A tryptophan on a helix is the most distinctive residue of this site on the HTH hxlR-type domain-containing protein from Prevotellaceae. The binder was a nanobody, numbered here sequentially along its chain. Nothing below was measured; all structures and effects were predicted.

Target sequence: MVVDPQFPTCPIRNVLSRLCGLDALWVILVLAERVSGSMEQLCWGIVGMKHQQVVSAVRILMEDHLVEKSSGVYRLSPLGQSVLPYVKELVGWCEMQTKC

Starting nanobody: EVQLVESGGGLVQTGGSLRLSCTASGSISSFEKMGWYRQVPGTQYELVAGIDSSGSKFYEDSVKGRFTISRDNAKNTLYLQMNSLKPEDTGMYYCAGLSISRLWASWGQGTQVTVSS

The two are predicted to dock like this:
């Protein structure tokens, strides 16, 4: 896990702030639908994010062990799966505020 | 919301062709991107071909030159022309619609493609 050198023991800076970046959460939710693929497949298959945004988000998620890569294919790790209930609750709250 | 229904799958011999269709219950122009995914062994979905609102297309390397994605907005239908089919192309094929206004893709129920040797 990558740590913030100014606040190396702070869970908010070392986990939450990296996870709560819009790009990282978006990738987690896409992968939650049991989607996997090469970087090229993921970059194309995610709307609202440029290629480099997807690449950077996946790299951050891999550094935090939430995404894993095997034989060129990226997917959520078991640790990444454990975050889904919390991310889904946050999404549900957001949907209530914006009312589609 | 928008429902997607796939058709056109079936059993075909190596070297054969199939055309998959995906008909939407609403306007497909509401999707920024549409694509065909196939279920690989082990329950994961991978993008095979995609098309965006500008008509730009994506193909996974293993199907490039053999598959052609297209859409007909007037018929609210997405197509996948599959030529020179190989046993490795066997799988359940799903149509997906991707929109910025919804985080999760709209998925169909899938159509089976089986390529026999």
């Amino acid at each position: 896990m990558v740590v913030d050198p100014q606040f190396p023991t702070c869970p908010i800076r070392n986990v939450l702030s990296r996870l709560c970046g819009l790009d990282a959460l978006w990738v987690i939710l896409v992968l939650a639908e049991r989607v996997s693929g090469s970087m090229e497949q993921l970059c194309w298959g995610i709307v609202g994010m440029k290629h480099q945004q997807v690449v950077s988000a996946v790299r951050i998620l891999m550094e935090d062990h939430l995404v894993e890569k095997s034989s060129g294919v990226y997917r959520l790790s078991p640790l990444g799966q454990s975050v889904l209930p919390y991310v889904k609750e946050l999404v549900g709250w957001c949907e209530m505020q914006t009312k589609c | 919301e928008v429902q997607l229904v796939e058709s056109g799958g079936g059993l075909v011999q190596t070297g054969g062709s199939l055309r998959l269709s995906c008909t939407a219950s609403g306007s497909i122009s509401s999707f920024e991107k549409m694509g065909w995914y196939r279920q690989v062994p082990g329950t994961q979905y991978e993008l095979v071909a995609g098309i965006d609102s500008s008509g730009s297309k994506f193909y996974e390397d293993s199907v490039k030159g053999r598959f052609t994605i297209s859409r007909d907005n007037a018929k609210n239908t997405l197509y996948l022309q599959m030529n020179s089919l190989k046993p490795e192309d066997t799988g359940m094929y799903y149509c997906a619609g991707l929109s910025i206004s919804r985080l999760w893709a709209s998925w169909g129920q899938g159509t089976q493609v089986t390529v026999s040797s």

At the start, the binder's Lys33 (CDR1), Leu47 (framework) and Phe58 (CDR2) lay against target Trp44. CDR3 reached target Trp26, Leu29 and Val47, while framework residues held the target loop from Arg34 to Ser36. Every substitution was made in the nanobody, on the best design so far, called the working design.

## Trial 1

With leucine in place of Gly50 and methionine in place of Phe58, both in CDR2, predicted binding declined sharply. Gly50 had grazed target Trp44, and Phe58 had rested against Glu40, Gln41 and Trp44. No reliable pose emerged, so crowding and the loss of the ring could not be told apart.

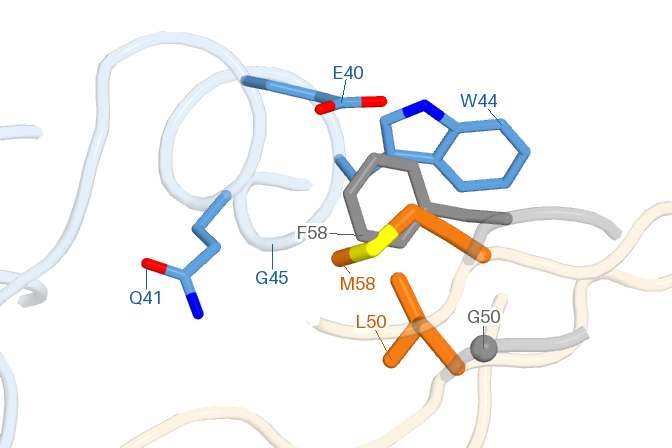
Leu50 and Met58 near target Glu40, Gln41 and Trp44, with old side chains gray, new ones orange and target residues blue. These views use one predicted model apiece and draw its polar contacts as dashes; the description keeps to bonds found in a majority of the models.

## Trial 2

When the binder took on tyrosine in place of both Gly50 and CDR3's Ile100, its expected engagement was severely impaired. Ile100 had contacted target Gly48. The variant could not be placed confidently, perhaps because position 50 lacked room for a ring.

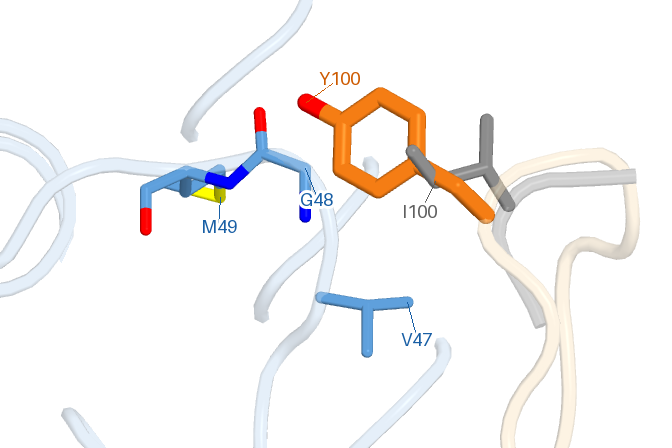
Tyr100 laid onto the earlier pose, near target Val47 and Gly48.

## Trial 3

Isoleucine went in place of Lys33 and valine in place of CDR2's Ser56, and predicted affinity fell steeply. Lys33 had hydrogen-bonded to the backbone of target Trp44 and leaned on Trp44 and Val47, whereas Ser56 only brushed Trp44. Isoleucine's side chain cannot donate that bond, which may explain why the pose became uncertain.

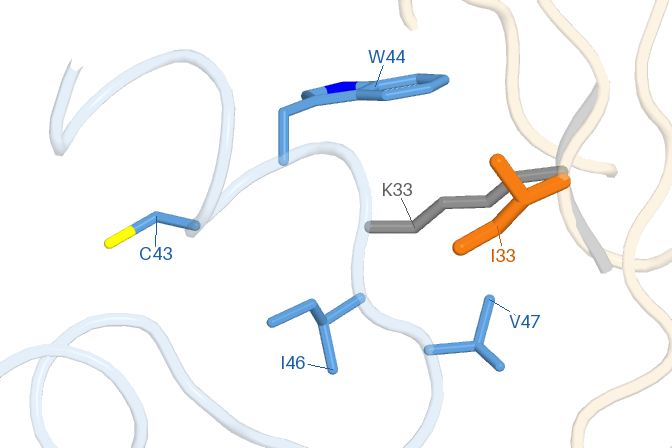
Ile33 laid onto the earlier pose, near target Trp44 and Val47.

## Trial 4

Serine in place of CDR2's Asp52, modelled with tyrosine in place of Phe58, appeared to impair binding. Asp52 had hardly touched target Trp44. Tyrosine kept the ring at 58 and added a hydroxyl, but without a dependable pose the cause stayed open.

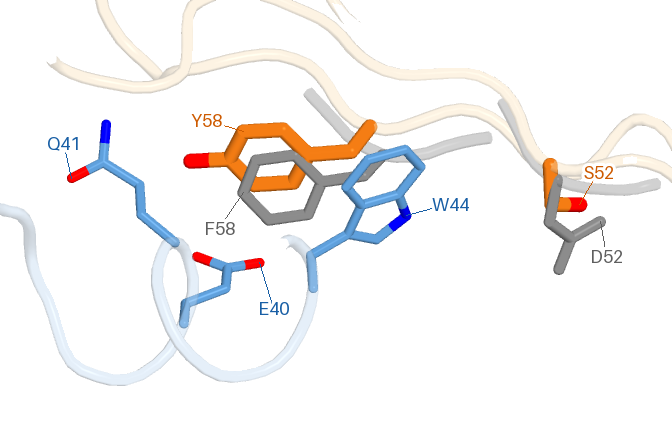
Ser52 and Tyr58 near target Glu40, Gln41 and Trp44.

## Trial 5

The predicted effect of aspartate in place of Gly50 and glutamate in place of Ser56 was strongly negative. Both positions had bordered target Trp44, and no convincing pose remained. Burying a carboxylate at 50 could have been costly.

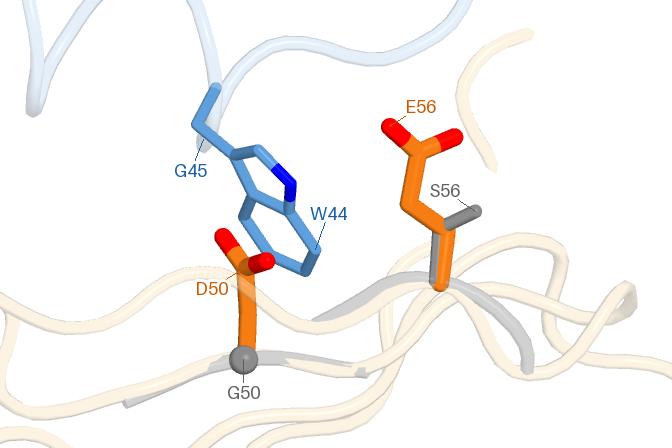
Asp50 and Glu56 laid onto the earlier pose, near target Trp44 and Gly45.

## Trial 6

The variant with arginine in place of Ser56 and leucine in place of Phe58 was predicted to perform worse than the working design. Its pose was unresolved. Leucine, though hydrophobic, may have been a poor substitute for a flat ring against target Trp44.

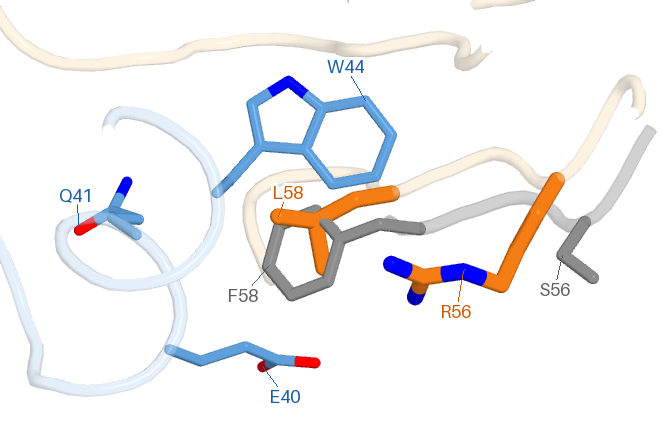
Arg56 and Leu58 near target Glu40, Gln41 and Trp44.

## Trial 7

With arginine in place of Asp52 and phenylalanine in place of CDR3's Leu98, computed binding declined markedly. Leu98 had fitted against target Gly45 and Val47. Either larger side chain might have disturbed the fit, but there was no trustworthy pose to show which.

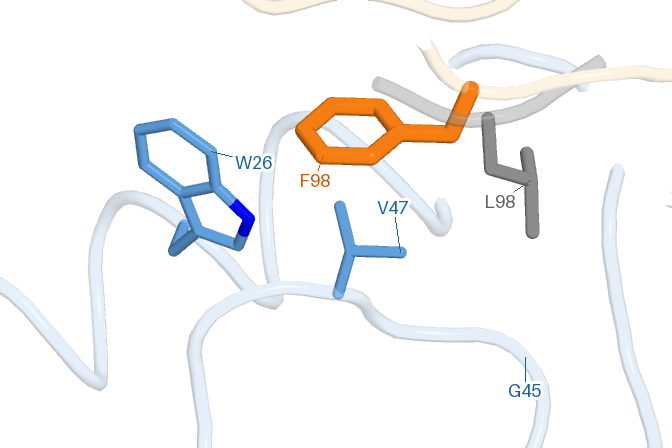
Phe98 laid onto the earlier pose, near target Trp26, Gly45 and Val47.

## Trial 8

When the binder took on aspartate in place of Ser56 and glycine in place of CDR3's Trp104, its expected engagement was enhanced. Asp56 brushed target Trp44 just as serine had. Trp104 had covered target Leu29, Glu33 and Val91, while glycine scarcely reached Glu33. The lost contacts did not explain the gain, though a less bulky loop may have settled more easily. Both substitutions entered the working design.

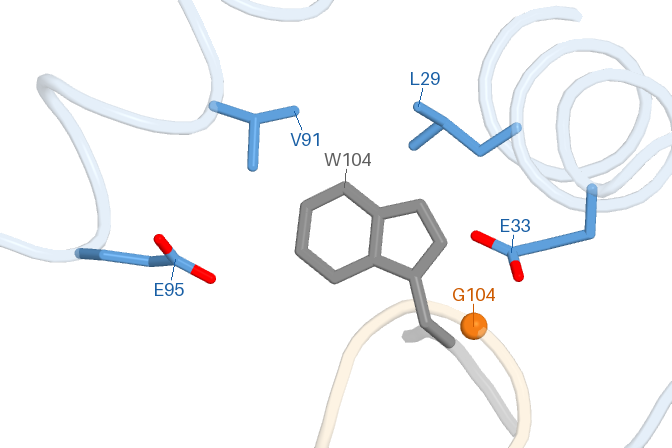
Gly104 replacing tryptophan near target Leu29, Glu33 and Val91.

## Trial 9

Histidine went in place of Phe58 and tyrosine in place of CDR3's Ser99, and predicted affinity dropped far below that of the working design. Ser99 had only skimmed target Val47. The pose was lost, possibly through added bulk there or the smaller, more polar ring beside target Trp44.

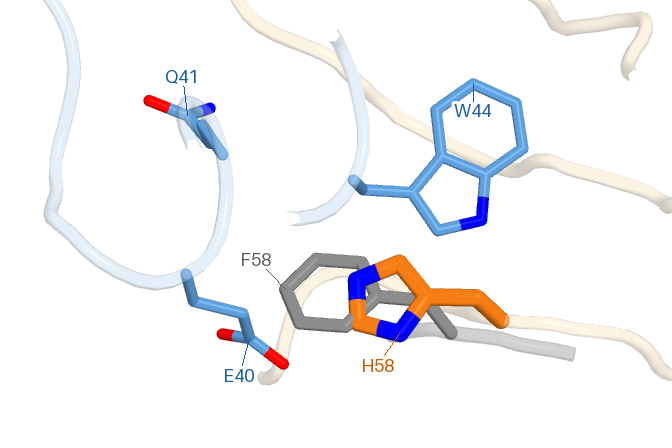
His58 near target Glu40, Gln41 and Trp44.

## Trial 10

Proline in place of both Ile100 and Leu103, in CDR3, appeared in the model to enhance binding greatly. Pro100 kept target Val47 but gave up Gly48, and Pro103 kept Trp26 and Leu29 but gave up Val91. Proline restricts the backbone while offering a compact nonpolar surface, so the pair may have held the loop in a suitable shape. Neither could be credited alone, and both were carried forward.

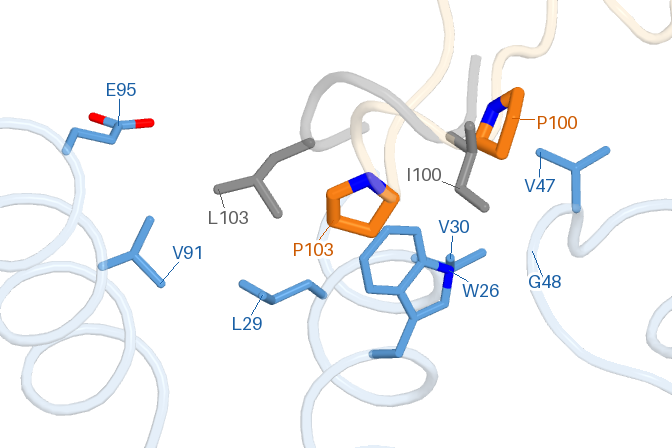
Pro100 and Pro103 near target Trp26, Leu29 and Val47.

## Trial 11

The predicted effect of arginine in place of Lys33 and glycine in place of Pro100 was about neutral. Arg33 kept lysine's contacts and added a hydrogen bond to the backbone of target Cys43. Gly100 only grazed target Trp26 and Val47, and the binder's Leu98 lost Val47. Gains and losses may have cancelled, and the working design stayed as it was.

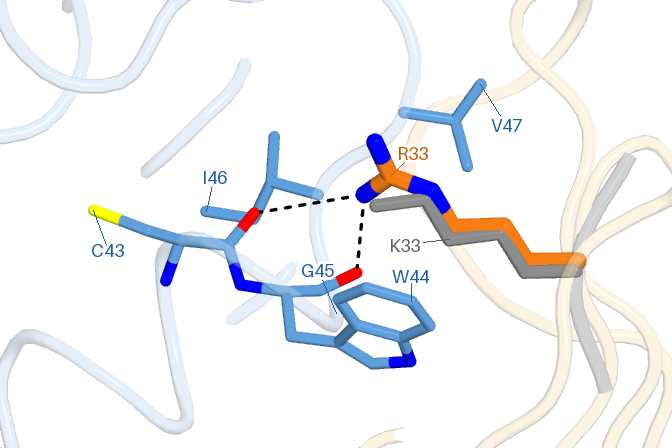
Arg33 near target Cys43, Trp44 and Val47.

## Trial 12

The variant with arginine in place of CDR2's Ser53 and tyrosine in place of Pro100 was predicted to perform on par with the working design. Neither residue at 53 made lasting target contact. Tyr100 kept target Val47 and added Gly48, suggesting that this position had room to spare. Neither substitution was kept.

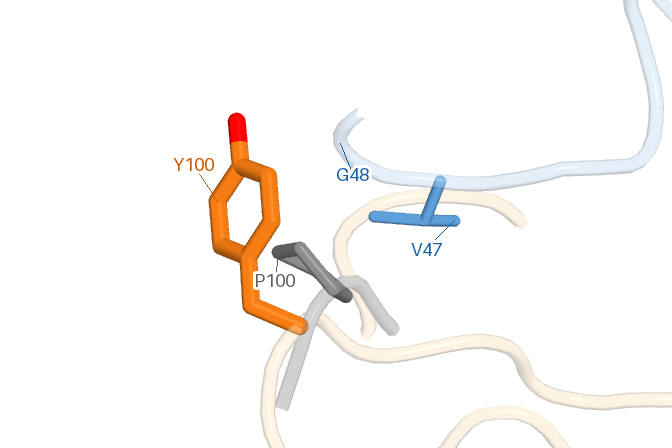
Tyr100 near target Val47 and Gly48.

## Trial 13

With proline in place of Lys33 and tyrosine in place of Phe58, predicted binding declined steeply, and no credible pose survived. Proline could not supply lysine's hydrogen bond to the backbone of target Trp44, and it may also have distorted CDR1.

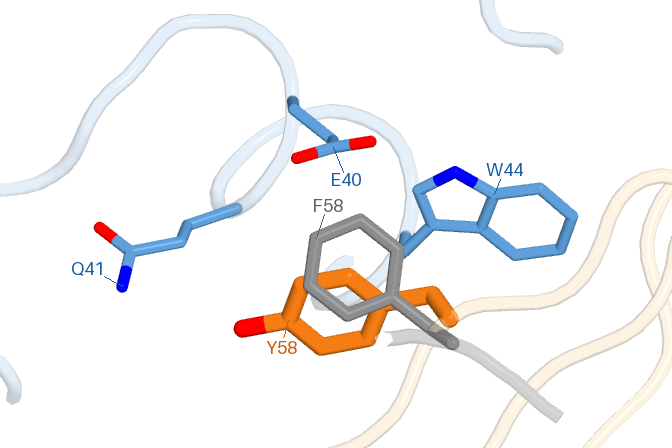
Tyr58 near target Glu40, Gln41 and Trp44.

## Trial 14

When the binder took on tyrosine in place of Phe58 and phenylalanine in place of Pro100, its expected engagement was impaired. Tyr58 still met target Glu40, Gln41 and Trp44, and Phe100 touched Val47 and Gly48, so the contacts offered no explanation. Since a ring at 100 had been tolerated in trial 12, the hydroxyl at 58 was the likelier cause.

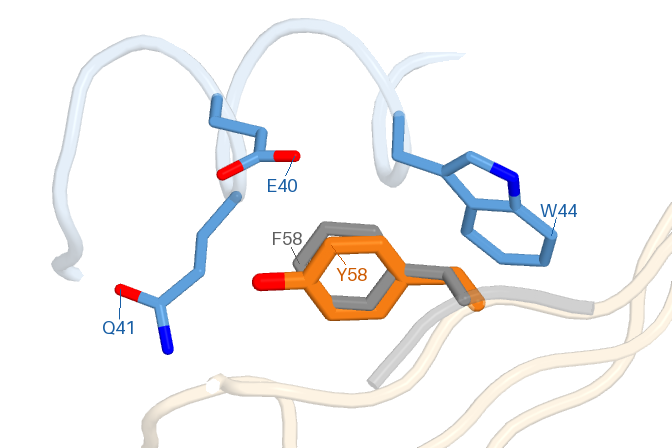
Tyr58 replacing phenylalanine beside target Glu40, Gln41 and Trp44.

## Trial 15

Tyrosine went in place of Gly50 and glutamate in place of Asp56, and computed affinity fell heavily. Both old residues had lightly touched target Trp44. As with every earlier side chain added at 50, no firm pose was found, again suggesting a lack of space.

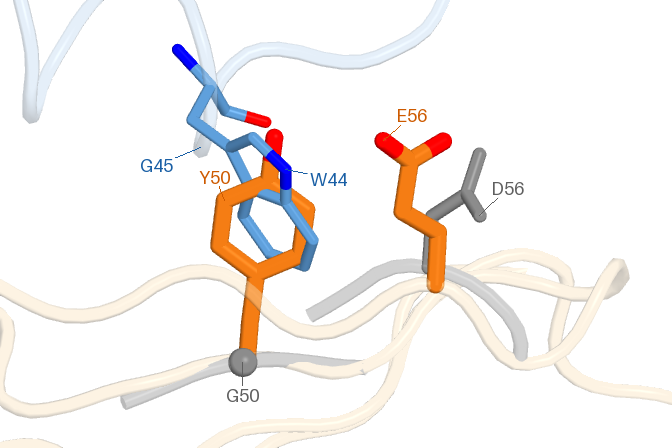
Tyr50 and Glu56 laid onto the earlier pose, near target Trp44 and Gly45.

## Trial 16

Lysine in place of Asp56, modelled with glycine in place of Leu98, appeared to impair binding severely. Lys56 lay more fully against target Trp44, but Gly98 lost Gly45 and barely reached Val47 and Gly48. The pose shifted, and the binder's Lys33 exchanged its bond to the target's Trp44 backbone for bonds to those of Cys43, Ile46 and Met49. Binder Glu32 also left target Val47, and binder Gln44 stopped resting on Ser36. Leucine may have been needed to seat the binder.

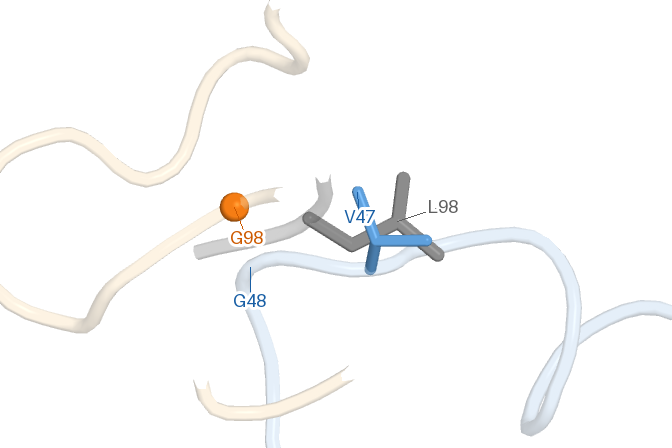
Gly98 near target Val47 and Gly48, with the old binder laid onto the new pose.

## Trial 17

The predicted effect of lysine in place of Phe58 and tyrosine in place of Pro100 was strongly negative. Lys58 formed a salt bridge with target Glu40 and still touched Trp44, but lost Gln41. Tyr100 again met target Val47 and Gly48. Binder Leu98 gained target Trp44, but binder Leu47 no longer rested on Gln41, and Tyr45 lost its backbone hydrogen bonds to target Arg34 and Ser36. The salt bridge seemed a poor trade for the ring and that backbone pairing.

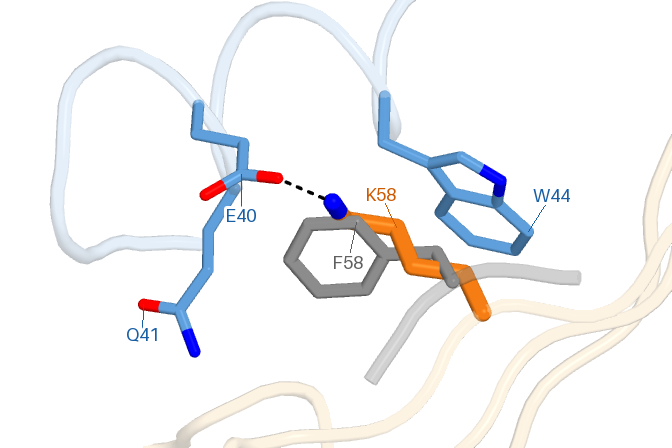
Lys58 near target Glu40, Gln41 and Trp44.

## Trial 18

The variant with tyrosine in place of Phe58 and methionine in place of Pro103 was predicted to perform far worse than the working design. Tyr58 kept the same neighbours, Met103 added target Val91 to Trp26 and Leu29, and binder Asp61 was no longer close to the like-charged target Glu40. None of this explained the decline. Its greater size than in trial 14 hinted that proline's rigidity mattered at 103.

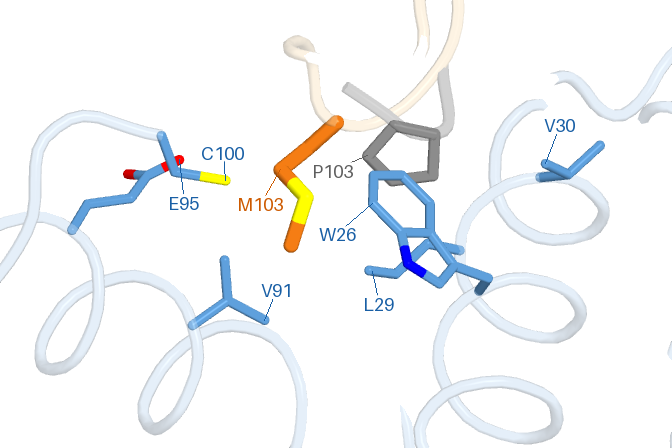
Met103 near target Trp26, Leu29 and Val91.

## The final design and the target's preferences

The best design was that of trial 10, carrying Asp56, Pro100, Pro103 and Gly104. It was predicted to bind far better than the start, with a confidently modelled interface.

Final nanobody: EVQLVESGGGLVQTGGSLRLSCTASGSISSFEKMGWYRQVPGTQYELVAGIDSSGDKFYEDSVKGRFTISRDNAKNTLYLQMNSLKPEDTGMYYCAGLSPSRPGASWGQGTQVTVSS

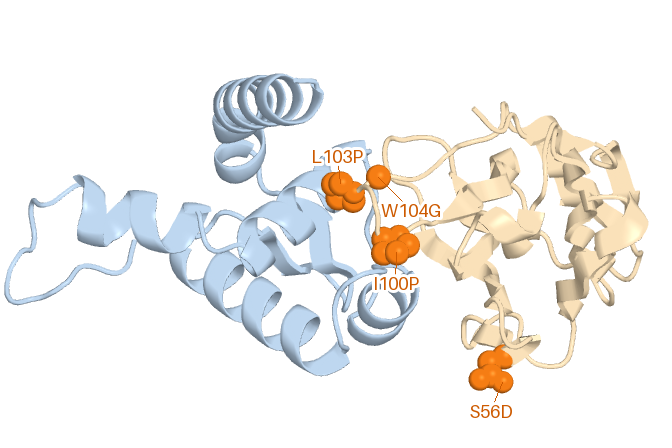
The final complex, with the target pale blue, the binder pale orange and side chains that differ from the start as orange spheres.

Because substitutions always came in pairs, preferences at single positions remained inferences. Around target Trp44, the predictions favored phenylalanine at binder position 58, glycine at 50, and a long hydrogen-bond donor at 33, either lysine or arginine. They favored leucine at 98 against target Gly45 and Val47, and a compact CDR3 with glycine at 104 and proline at 103 against target Trp26 and Leu29. Position 100 was more permissive, and aspartate at 56 was acceptable.

The framework also carried the modelled interface. Binder Tyr45 paired with the backbone of target Arg34 and Ser36, Glu46 hydrogen-bonded to Ser36, and Leu47 to Gln41. Binder Trp107 and the backbone of neighbouring Ala105 both bonded to target Glu33.

The predictions disfavored any side chain tried at 50, any replacement tried for Phe58 or Leu98, and losing the donor at 33. Extra contacts, even a salt bridge, brought no predicted gain when these anchors were disturbed.